Student: What does the starting design look like, and how does it sit? It is an antibody Fv against ClpX, the ATP-binding subunit of the Clp protease, from Bacteroidota.

Target sequence: MPVLTYLHPLDRKALRTILTEPKNALVKQYHKLFDLDGVKLKIEDEVLDYIVDTSIEYKLGARGLRSICEAIMVDAMYETPSQAKKSLVIKLDYAKKKIDKFTGILAASA

Starting design: VH: DVQLQESGPSLVKPSQTLSLTCSVTGDSSRVPSASWIRKFPGNRLEYMGYVKYSGDTYYNPSLKSRISITRDTSKNQYYLDLNSVTTEDTATYYCANFLLEYWGQGTLVTVSA VL: DIVLTQSPATLSVTPGNSVSLSCRASQSVDINLHWYQQKSHESPRLLIKAASHRESGIPSRFSGSGSGTDFTLSINSVETEDFGMYFCQQQFQQPQTFGGGTKLEIK

This is the structural model for those sequences.
């Protein structure tokens, strides 16, 4: 069996797949959670890439995907019912703001 | 196990471009991105910038756009170019991963006529 | 830029005694404050990440505390290998910045 010398491109693709594709993928879970509140959630592809890249930078791998998603989504989940919203789009600027507030915790977890 | 090693000239003339290479050996998956830091005589540390896994870069404004940080993922190498150097650029130059957990040994670069 | 001010500049201590090193930020860096040791002719060594989280392999006599603007590195029962320079560093805001350092030396 040949020894792998690096995995950089495959690691990103694998993490992106884990984030979106299985039946219990995090993105699918958040769609269901917001749907229970009557909210149609859309997460831009740029945000999904940013979540994956953040997990790579902090060396958290697949276990980091949940924490990073929570950092982005928790305020939206709390605020959406009180604002009577029917749809929500998570954009890159919003995701970056939420992750910026979380970088100390990410560094601690690294 | 991961190791970072800086290489390049130890002496550069004023107005030239300083070019350094950071080579990553061992478990290179621990260094998906890199930073460059320098230490001046007198123990002052300056963060110079980074290149992320995504390709995003950041350069410290103190370097007045003289800096470029690039990478070659097929070689597990990162590069620093600093243009138009002066004697004030004399320092020990370090590469590190993005989180500054793993540092190279550093290389002293002297800028002198 | 966020200025990190370390005090004292030099700290003389007899081995076996305990010391505290201060780092104060010009504005809040939350917990994104890190501590490094640098001995002569060596590269910096990460001791404490995110204010209080000891890096793997760092002796338990090192501890960090604080958040916001005021941070402390404590060394209980200083050993002879602990002498050298200590720097704080923030990653909260670009450009990342380092403190001016505290030299820990034998009394």
């Amino acid at each position: 069996m040949p020894v792998l010398t690096y995995l950089h491109p495959l690691d990103r693709k694998a993490l992106r797949t884990i984030l979106t594709e299985p039946k219990n993928a995090l993105v699918k879970q958040y769609h269901k959670l917001f749907d229970l509140d009557g909210v149609k959630l859309k997460i831009e592809d740029e945000v999904l890439d940013y979540i994956v890249d953040t997990s790579i930078e902090y060396k958290l791998g697949a276990r980091g995907l949940r924490s990073i998603c929570e950092a982005i989504m928790v305020d939206a989940m709390y605020e959406t019912p009180s604002q009577a919203k029917k749809s929500l789009v998570i954009k890159l600027d919003y995701a970056k703001k939420k992750i910026d507030k979380f970088t100390g915790i990410l560094a601690a977890s690294a | 196990d991961v190791q970072l090693q800086e290489s390049g000239p130890s002496l550069v003339k004023p107005s030239q471009t300083l070019s350094l290479t950071c080579s990553v050996t061992g478990d290179s998956s621990r260094v998906p991105s890199a930073s460059w830091i320098r230490k001046f005589p007198g123990n002052r540390l300056e963060y110079m910038g980074y290149v992320k896994y995504s390709g995003d870069t950041y350069y410290n404004p103190s370097l007045k756009s003289r800096i470029s940080i690039t990478r070659d993922t097929s070689k597990n190498q990162y590069y620093l170019d600093l243009n138009s150097v002066t004697t004030e650029d004399t320092a020990t130059y370090y590469c590190a991963n993005f989180l500054l957990e793993y540092w190279g040994q550093g290389t002293l670069v002297t800028v002198s006529a | 830029d966020i200025v990190l001010t370390q005090s004292p500049a030099t700290l003389s201590v007899t081995p076996g005694n305990s010391v505290s090193l201060s780092c104060r930020a010009s504005q809040s860096v939350d917990i994104n404050l890190h501590w490094y040791q640098q001995k002569s002719h060596e590269s910096p060594r990460l001791l404490i990440k995110a204010a209080s989280h000891r890096e793997s392999g760092i002796p338990s006599r090192f501890s960090g505390s604080g958040s916001g603007t005021d941070f402390t590195l404590s060394i209980n029962s200083v050993e002879t290998e602990d002498f050298g320079m200590y720097f704080c560093q923030q990653q909260f805001q670009q450009p990342q910045t380092f403190g001016g350092g505290t030299k820990l030396e034998i009394k």

Tutor: It lies across a mostly helical surface. Heavy-chain loops surround target Ile56 through Lys59, while the light chain meets the C-terminal stretch, Thr103 to Ala110. Numbering is sequential along each chain. Every structure and binding effect here, however plausible, is computed rather than measured.

Student: Heavy-chain Ser29 grazes target His8, and heavy-chain Ala34 makes no lasting contact. Tell me if S29D+A34G compromises binding.

Tutor: Yes, predicted binding is badly compromised, with no reliable pose. Glycine may loosen the loop's base, but the two replacements can't be separated.

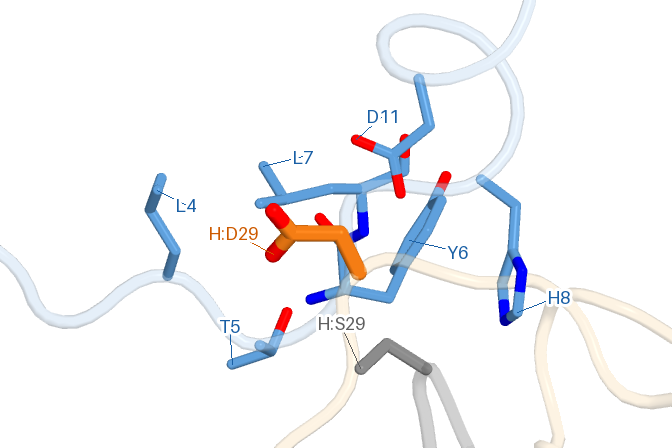
Heavy-chain S29D overlaid on the earlier pose near target Tyr6 and His8, with the old side chain gray, the new orange and target residues blue. In every panel, a dashed line is a polar contact in that particular model; the text goes by what most predictions agree on, which may be fewer bonds.

Student: Heavy-chain Ser33 hydrogen-bonds to target Glu57. Tell me whether heavy-chain S29E+S33D affects binding.

Tutor: It seems to: predicted binding weakens sharply, and no clear pose emerges. Aspartate would put a negative charge where a hydroxyl served the glutamate, probably repelling it.

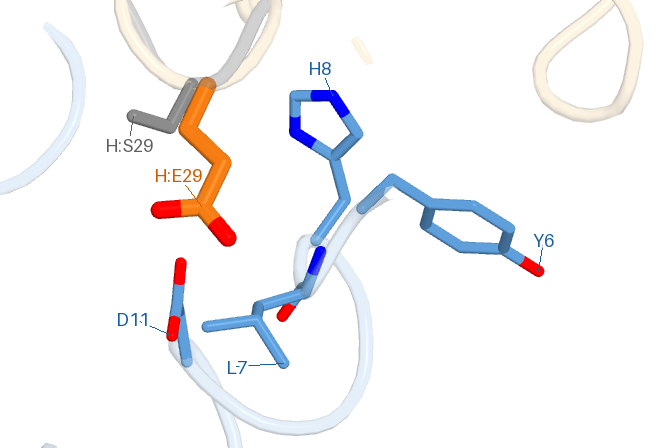
Heavy-chain S29E overlaid near target Tyr6, His8 and Asp11.

Student: Heavy-chain Phe98 rests on target Glu57, and heavy-chain Leu99 on target Tyr58. What's the likely effect of heavy-chain S29R+F98L+L99K?

Tutor: Likely a large loss in binding, with the placement uncertain. Shrinking one hydrophobic side chain and charging the other may spoil their fit.

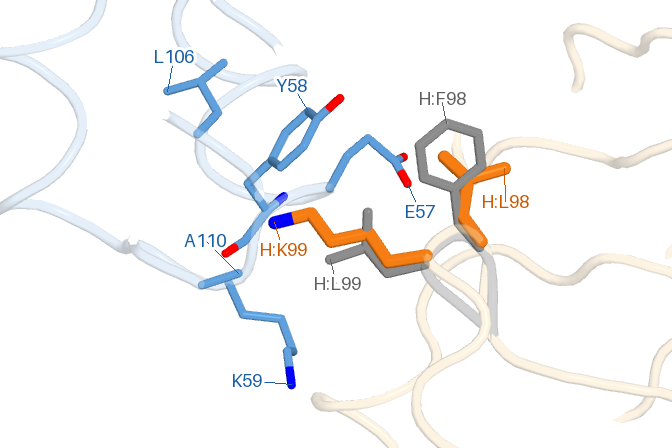
Heavy-chain F98L+L99K overlaid near target Glu57, Tyr58 and Lys59.

Student: Heavy-chain Tyr58 has no persistent contact, while light-chain His53 lies against target Ala108. Tell me if heavy-chain Y58D with light-chain H53N compromises binding.

Tutor: It doesn't; it is predicted to strengthen it, and this becomes the current lead. Heavy-chain Asp58 also lacks steady contact, and light-chain Asn53 only brushes Ala108. The gain may be indirect: heavy-chain Asp56 now forms a salt bridge with target Lys96, and heavy-chain Ser54 meets target Asp53. Heavy-chain Pro32 shifts from target Ile56 to Glu57, where heavy-chain Lys52 loosens.

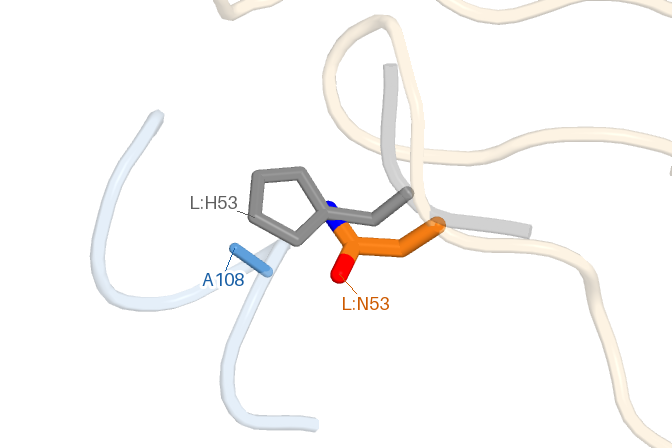
Light-chain H53N beside target Ala108.

Student: Besides that salt bridge, heavy-chain Asp56 hydrogen-bonds to target Tyr50. Heavy-chain Pro32 and Phe98 both touch target Glu57. Tell me whether heavy-chain P32L+D56E+F98Y affects binding.

Tutor: It seems to: modelled binding weakens. Heavy-chain Glu56 keeps the bridge and lies along target Tyr50 and Leu92, but without the hydrogen bond. Heavy-chain Leu32 moves to target Ile56, and heavy-chain Tyr98 stays on Glu57. Heavy-chain Tyr53 and Ser54 lose contacts, perhaps outweighing gains elsewhere.

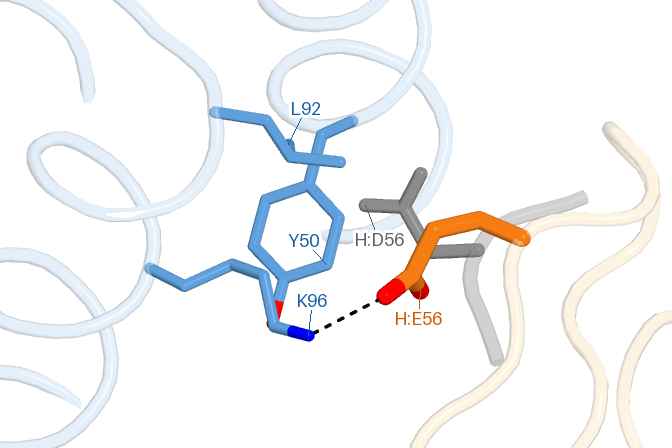
Heavy-chain D56E near target Tyr50, Leu92 and Lys96, with the old binder overlaid on the new pose.

Student: In the current lead, heavy-chain Ser54 sits against target Tyr50 and Asp53. What's the likely effect of heavy-chain S54D+F98Y?

Tutor: Likely a steep loss in binding, without a dependable pose. F98Y still allowed one in the previous step, so suspicion falls on placing one aspartate beside another.

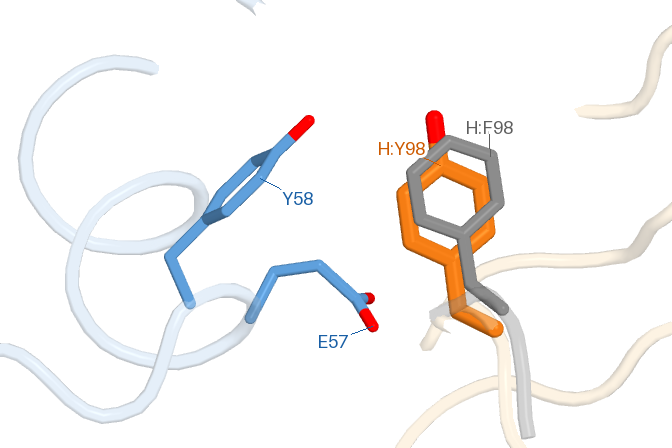
Heavy-chain F98Y overlaid near target Glu57 and Tyr58.

Student: Heavy-chain Tyr102 skims target Lys59, while heavy-chain Ser33 and Leu99 hold Glu57 and Tyr58. Tell me if heavy-chain S33P+L99I+Y102F compromises binding.

Tutor: Yes, severely, in the prediction; the placement is unresolved. Proline cannot donate serine's hydrogen bond, which may matter, though the other replacements could contribute.

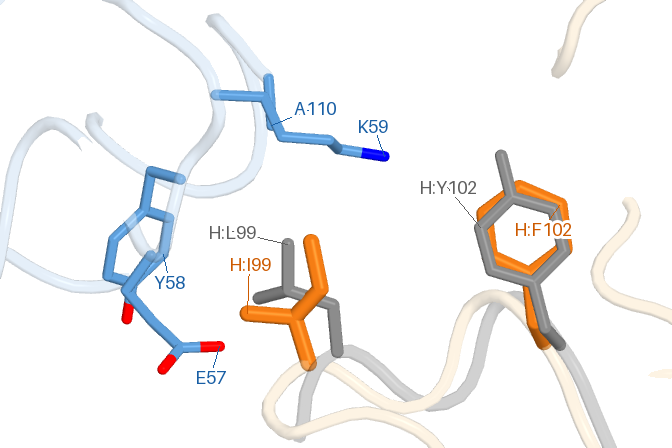
Heavy-chain L99I+Y102F overlaid near target Tyr58 and Lys59.

Student: Heavy-chain Tyr53 covers target Arg12, Asp53 and Ile56, with a backbone bond to Glu57. Light-chain Ile31 rests on target Gly104. Tell me whether heavy-chain Y53W+L99Q with light-chain I31L affects binding.

Tutor: It seems to: expected binding drops steeply, and no pose is trustworthy. Tryptophan may crowd its site, and glutamine is a polar partner for target Tyr58's ring.

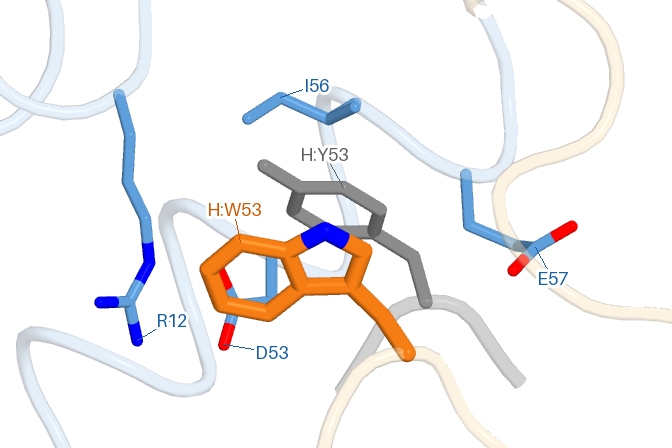
Heavy-chain Y53W overlaid among target Arg12, Asp53, Ile56 and Glu57.

Student: What's the likely effect of heavy-chain P32R+F98R+L99T, at the positions touching target Glu57 and Tyr58?

Tutor: Likely a major loss in binding, with no settled arrangement. Arginines near a glutamate sound attractive, but this patch may need close nonpolar packing more than charge.

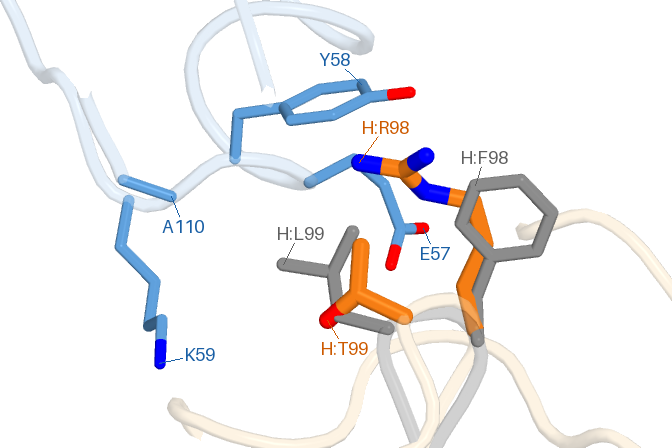
Heavy-chain F98R+L99T overlaid near target Glu57, Tyr58 and Lys59.

Student: Heavy-chain Lys52 lightly touches target Tyr50 and Glu57, and light-chain Phe92 has no stable contact. Tell me if heavy-chain K52L with light-chain F92T compromises binding.

Tutor: Yes, computed binding suffers greatly, and the pose is indeterminate. Such sparse contacts don't explain it.

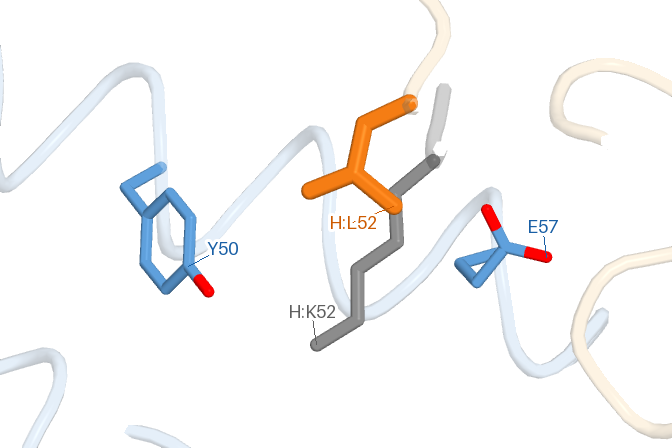
Heavy-chain K52L overlaid near target Tyr50 and Glu57.

Student: Heavy-chain Ser54 adjoins target Tyr50 and Asp53, heavy-chain Tyr102 is near Lys59, and light-chain Ile31 covers Gly104. Tell me whether heavy-chain S54N+Y102G with light-chain I31V affects binding.

Tutor: It seems to: predicted binding is far weaker, without a credible pose. Glycine could slacken its loop, valine could leave a gap, or asparagine could crowd serine's site.

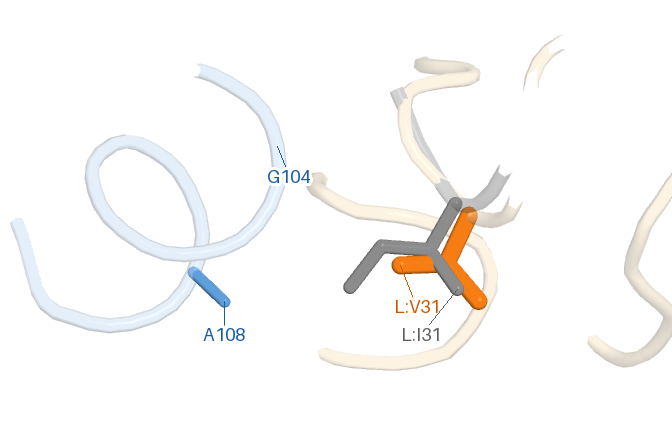
Light-chain I31V overlaid near target Gly104 and Ala108.

Student: Light-chain Lys49, in the framework, hydrogen-bonds to target Ala110's backbone. What's the likely effect of light-chain K49N with heavy-chain S54Y, beside target Tyr50 and Asp53?

Tutor: Likely a large loss in binding, with no firm placement. Asparagine may fall short of Ala110, and tyrosine may not fit where serine does.

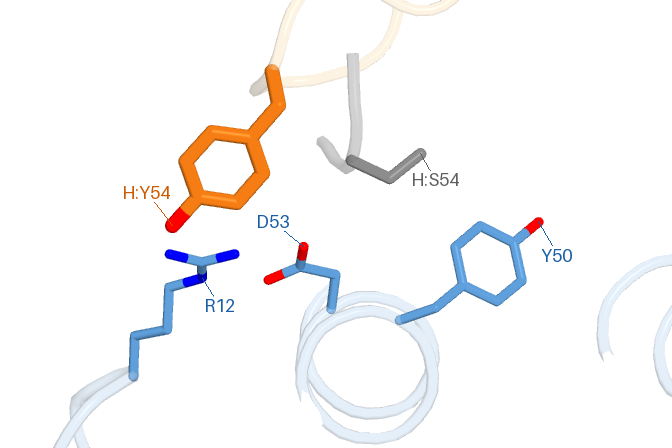
Heavy-chain S54Y overlaid near target Arg12, Tyr50 and Asp53.

Student: Heavy-chain Ser29 is now out of steady contact, heavy-chain Asp56 bonds to target Tyr50 and Lys96, and heavy-chain Leu99 meets Tyr58. Tell me if heavy-chain S29I+D56S+L99I compromises binding.

Tutor: Yes, it is predicted to be much worse, with no convincing pose. Serine offers little to replace aspartate's contacts, and isoleucine's branching may fit target Tyr58 poorly.

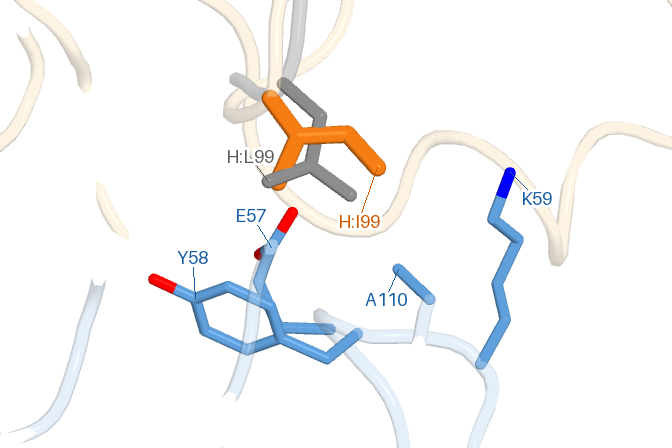
Heavy-chain L99I overlaid near target Glu57 and Tyr58.

Student: Light-chain Gln91 just reaches target Thr103. Tell me whether light-chain Q91S with heavy-chain S29D+D56I, at two of the positions just discussed, affects binding.

Tutor: It seems to: predicted binding improves greatly, making this the current lead. Heavy-chain Ile56 gives up the salt bridge and nestles against target Glu46, Tyr50 and Leu92. Covering that ring and leucine may be worth more than an exposed charge pair. Heavy-chain Asp29 meets target Tyr6, light-chain Ser91 grazes Asp100 and Thr103, and heavy-chain Tyr50 hydrogen-bonds to target Tyr50, so credit can't be assigned. S29D is evidently tolerable here, which casts suspicion on A34G in the first step.

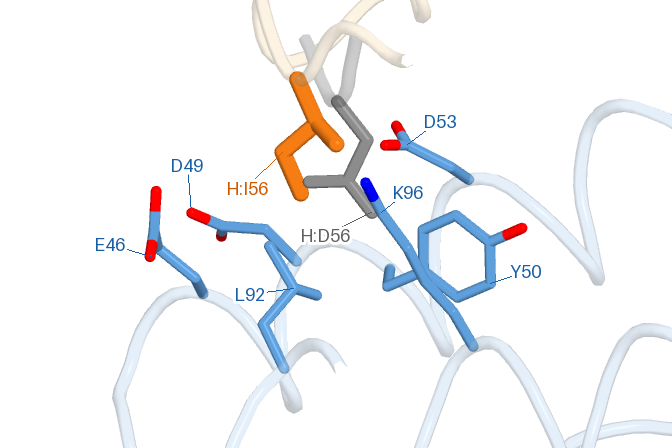
Heavy-chain D56I near target Glu46, Tyr50, Leu92 and Lys96, with the old binder overlaid on the new pose.

Student: Heavy-chain Arg30 brushes target Tyr6, and light-chain Ile31 still rests on Gly104. What's the likely effect of heavy-chain R30F with light-chain I31F?

Tutor: Likely a heavy loss in binding. Heavy-chain Phe30 finds target Lys59, but light-chain Phe31 loses steady contact. Glycine leaves the helix backbone exposed, and isoleucine may fit that shallow spot better than a rigid ring.

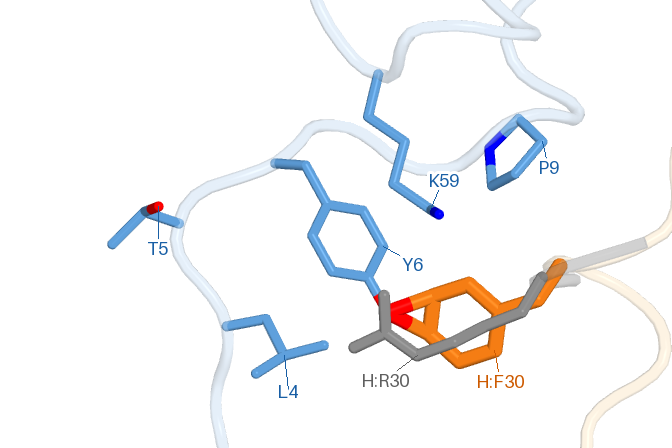
Heavy-chain R30F near target Tyr6, Pro9 and Lys59.

Student: Heavy-chain Arg30 stays near target Tyr6, and heavy-chain Pro32 now touches target Ile56. Heavy-chain Lys52 lies on target Tyr50 and Asp53 and forms a salt bridge with Glu57. Tell me if heavy-chain R30K+P32V+K52L compromises binding.

Tutor: It doesn't; predicted binding strengthens, giving a new current lead. Heavy-chain Leu52 keeps the packing without the bridge, heavy-chain Val32 skims target Ile56 and Glu57, and heavy-chain Lys30 makes no lasting contact. The bond between the tyrosines also goes, so contacts alone don't explain the gain. Leucine may complement heavy-chain Ile56 around target Tyr50; its earlier poor showing came with F92T and a different neighbor.

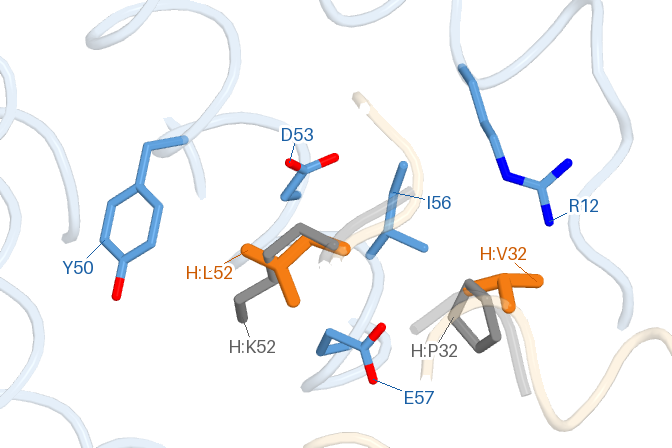
Heavy-chain P32V+K52L near target Tyr50, Asp53, Ile56 and Glu57.

Student: Which design is best overall?

Tutor: That last one, predicted to bind far better than the start, with a confidently modelled interface. It carries heavy-chain S29D+R30K+P32V+K52L+Y58D+D56I and light-chain H53N+Q91S.

Final design: VH: DVQLQESGPSLVKPSQTLSLTCSVTGDSDKVVSASWIRKFPGNRLEYMGYVLYSGITDYNPSLKSRISITRDTSKNQYYLDLNSVTTEDTATYYCANFLLEYWGQGTLVTVSA VL: DIVLTQSPATLSVTPGNSVSLSCRASQSVDINLHWYQQKSHESPRLLIKAASNRESGIPSRFSGSGSGTDFTLSINSVETEDFGMYFCQQSFQQPQTFGGGTKLEIK

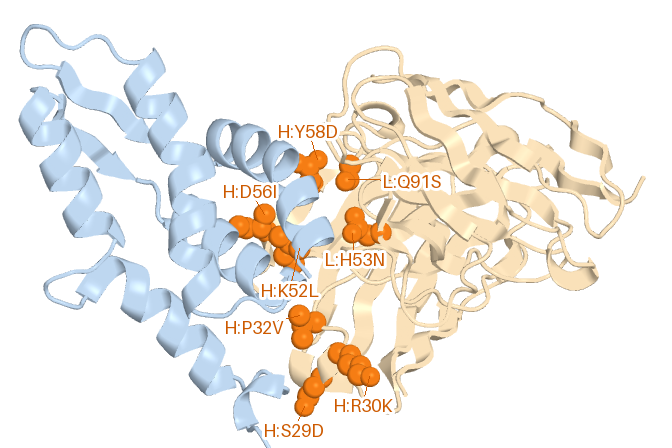
The final complex, target pale blue and binder pale orange, with side chains that differ from the start as orange spheres.

Student: So what does this target want from a binder?

Tutor: The predictions favor aliphatic side chains at heavy-chain 52 and 56, covering target Tyr50 and Leu92, with heavy-chain Asp58 pairing with Lys96. They favor small hydrogen-bonding serines at heavy-chain 33 and 54, facing target Glu57 and Asp53. Heavy-chain Tyr53 lies on target Arg12, and heavy-chain Phe98 and Leu99 cover Glu57 and Tyr58. On the target's C-terminal helix, they favor light-chain Ile31 over Gly104, light-chain Asn32 bonding to the backbone, and compact light-chain Ala50 against Ala107 and Ala108.

They disfavor acids facing target Asp53 or Glu57, extra bulk at heavy-chain 54, and replacing heavy-chain Leu99 or light-chain Ile31. Since every step combines replacements, these preferences remain inferences.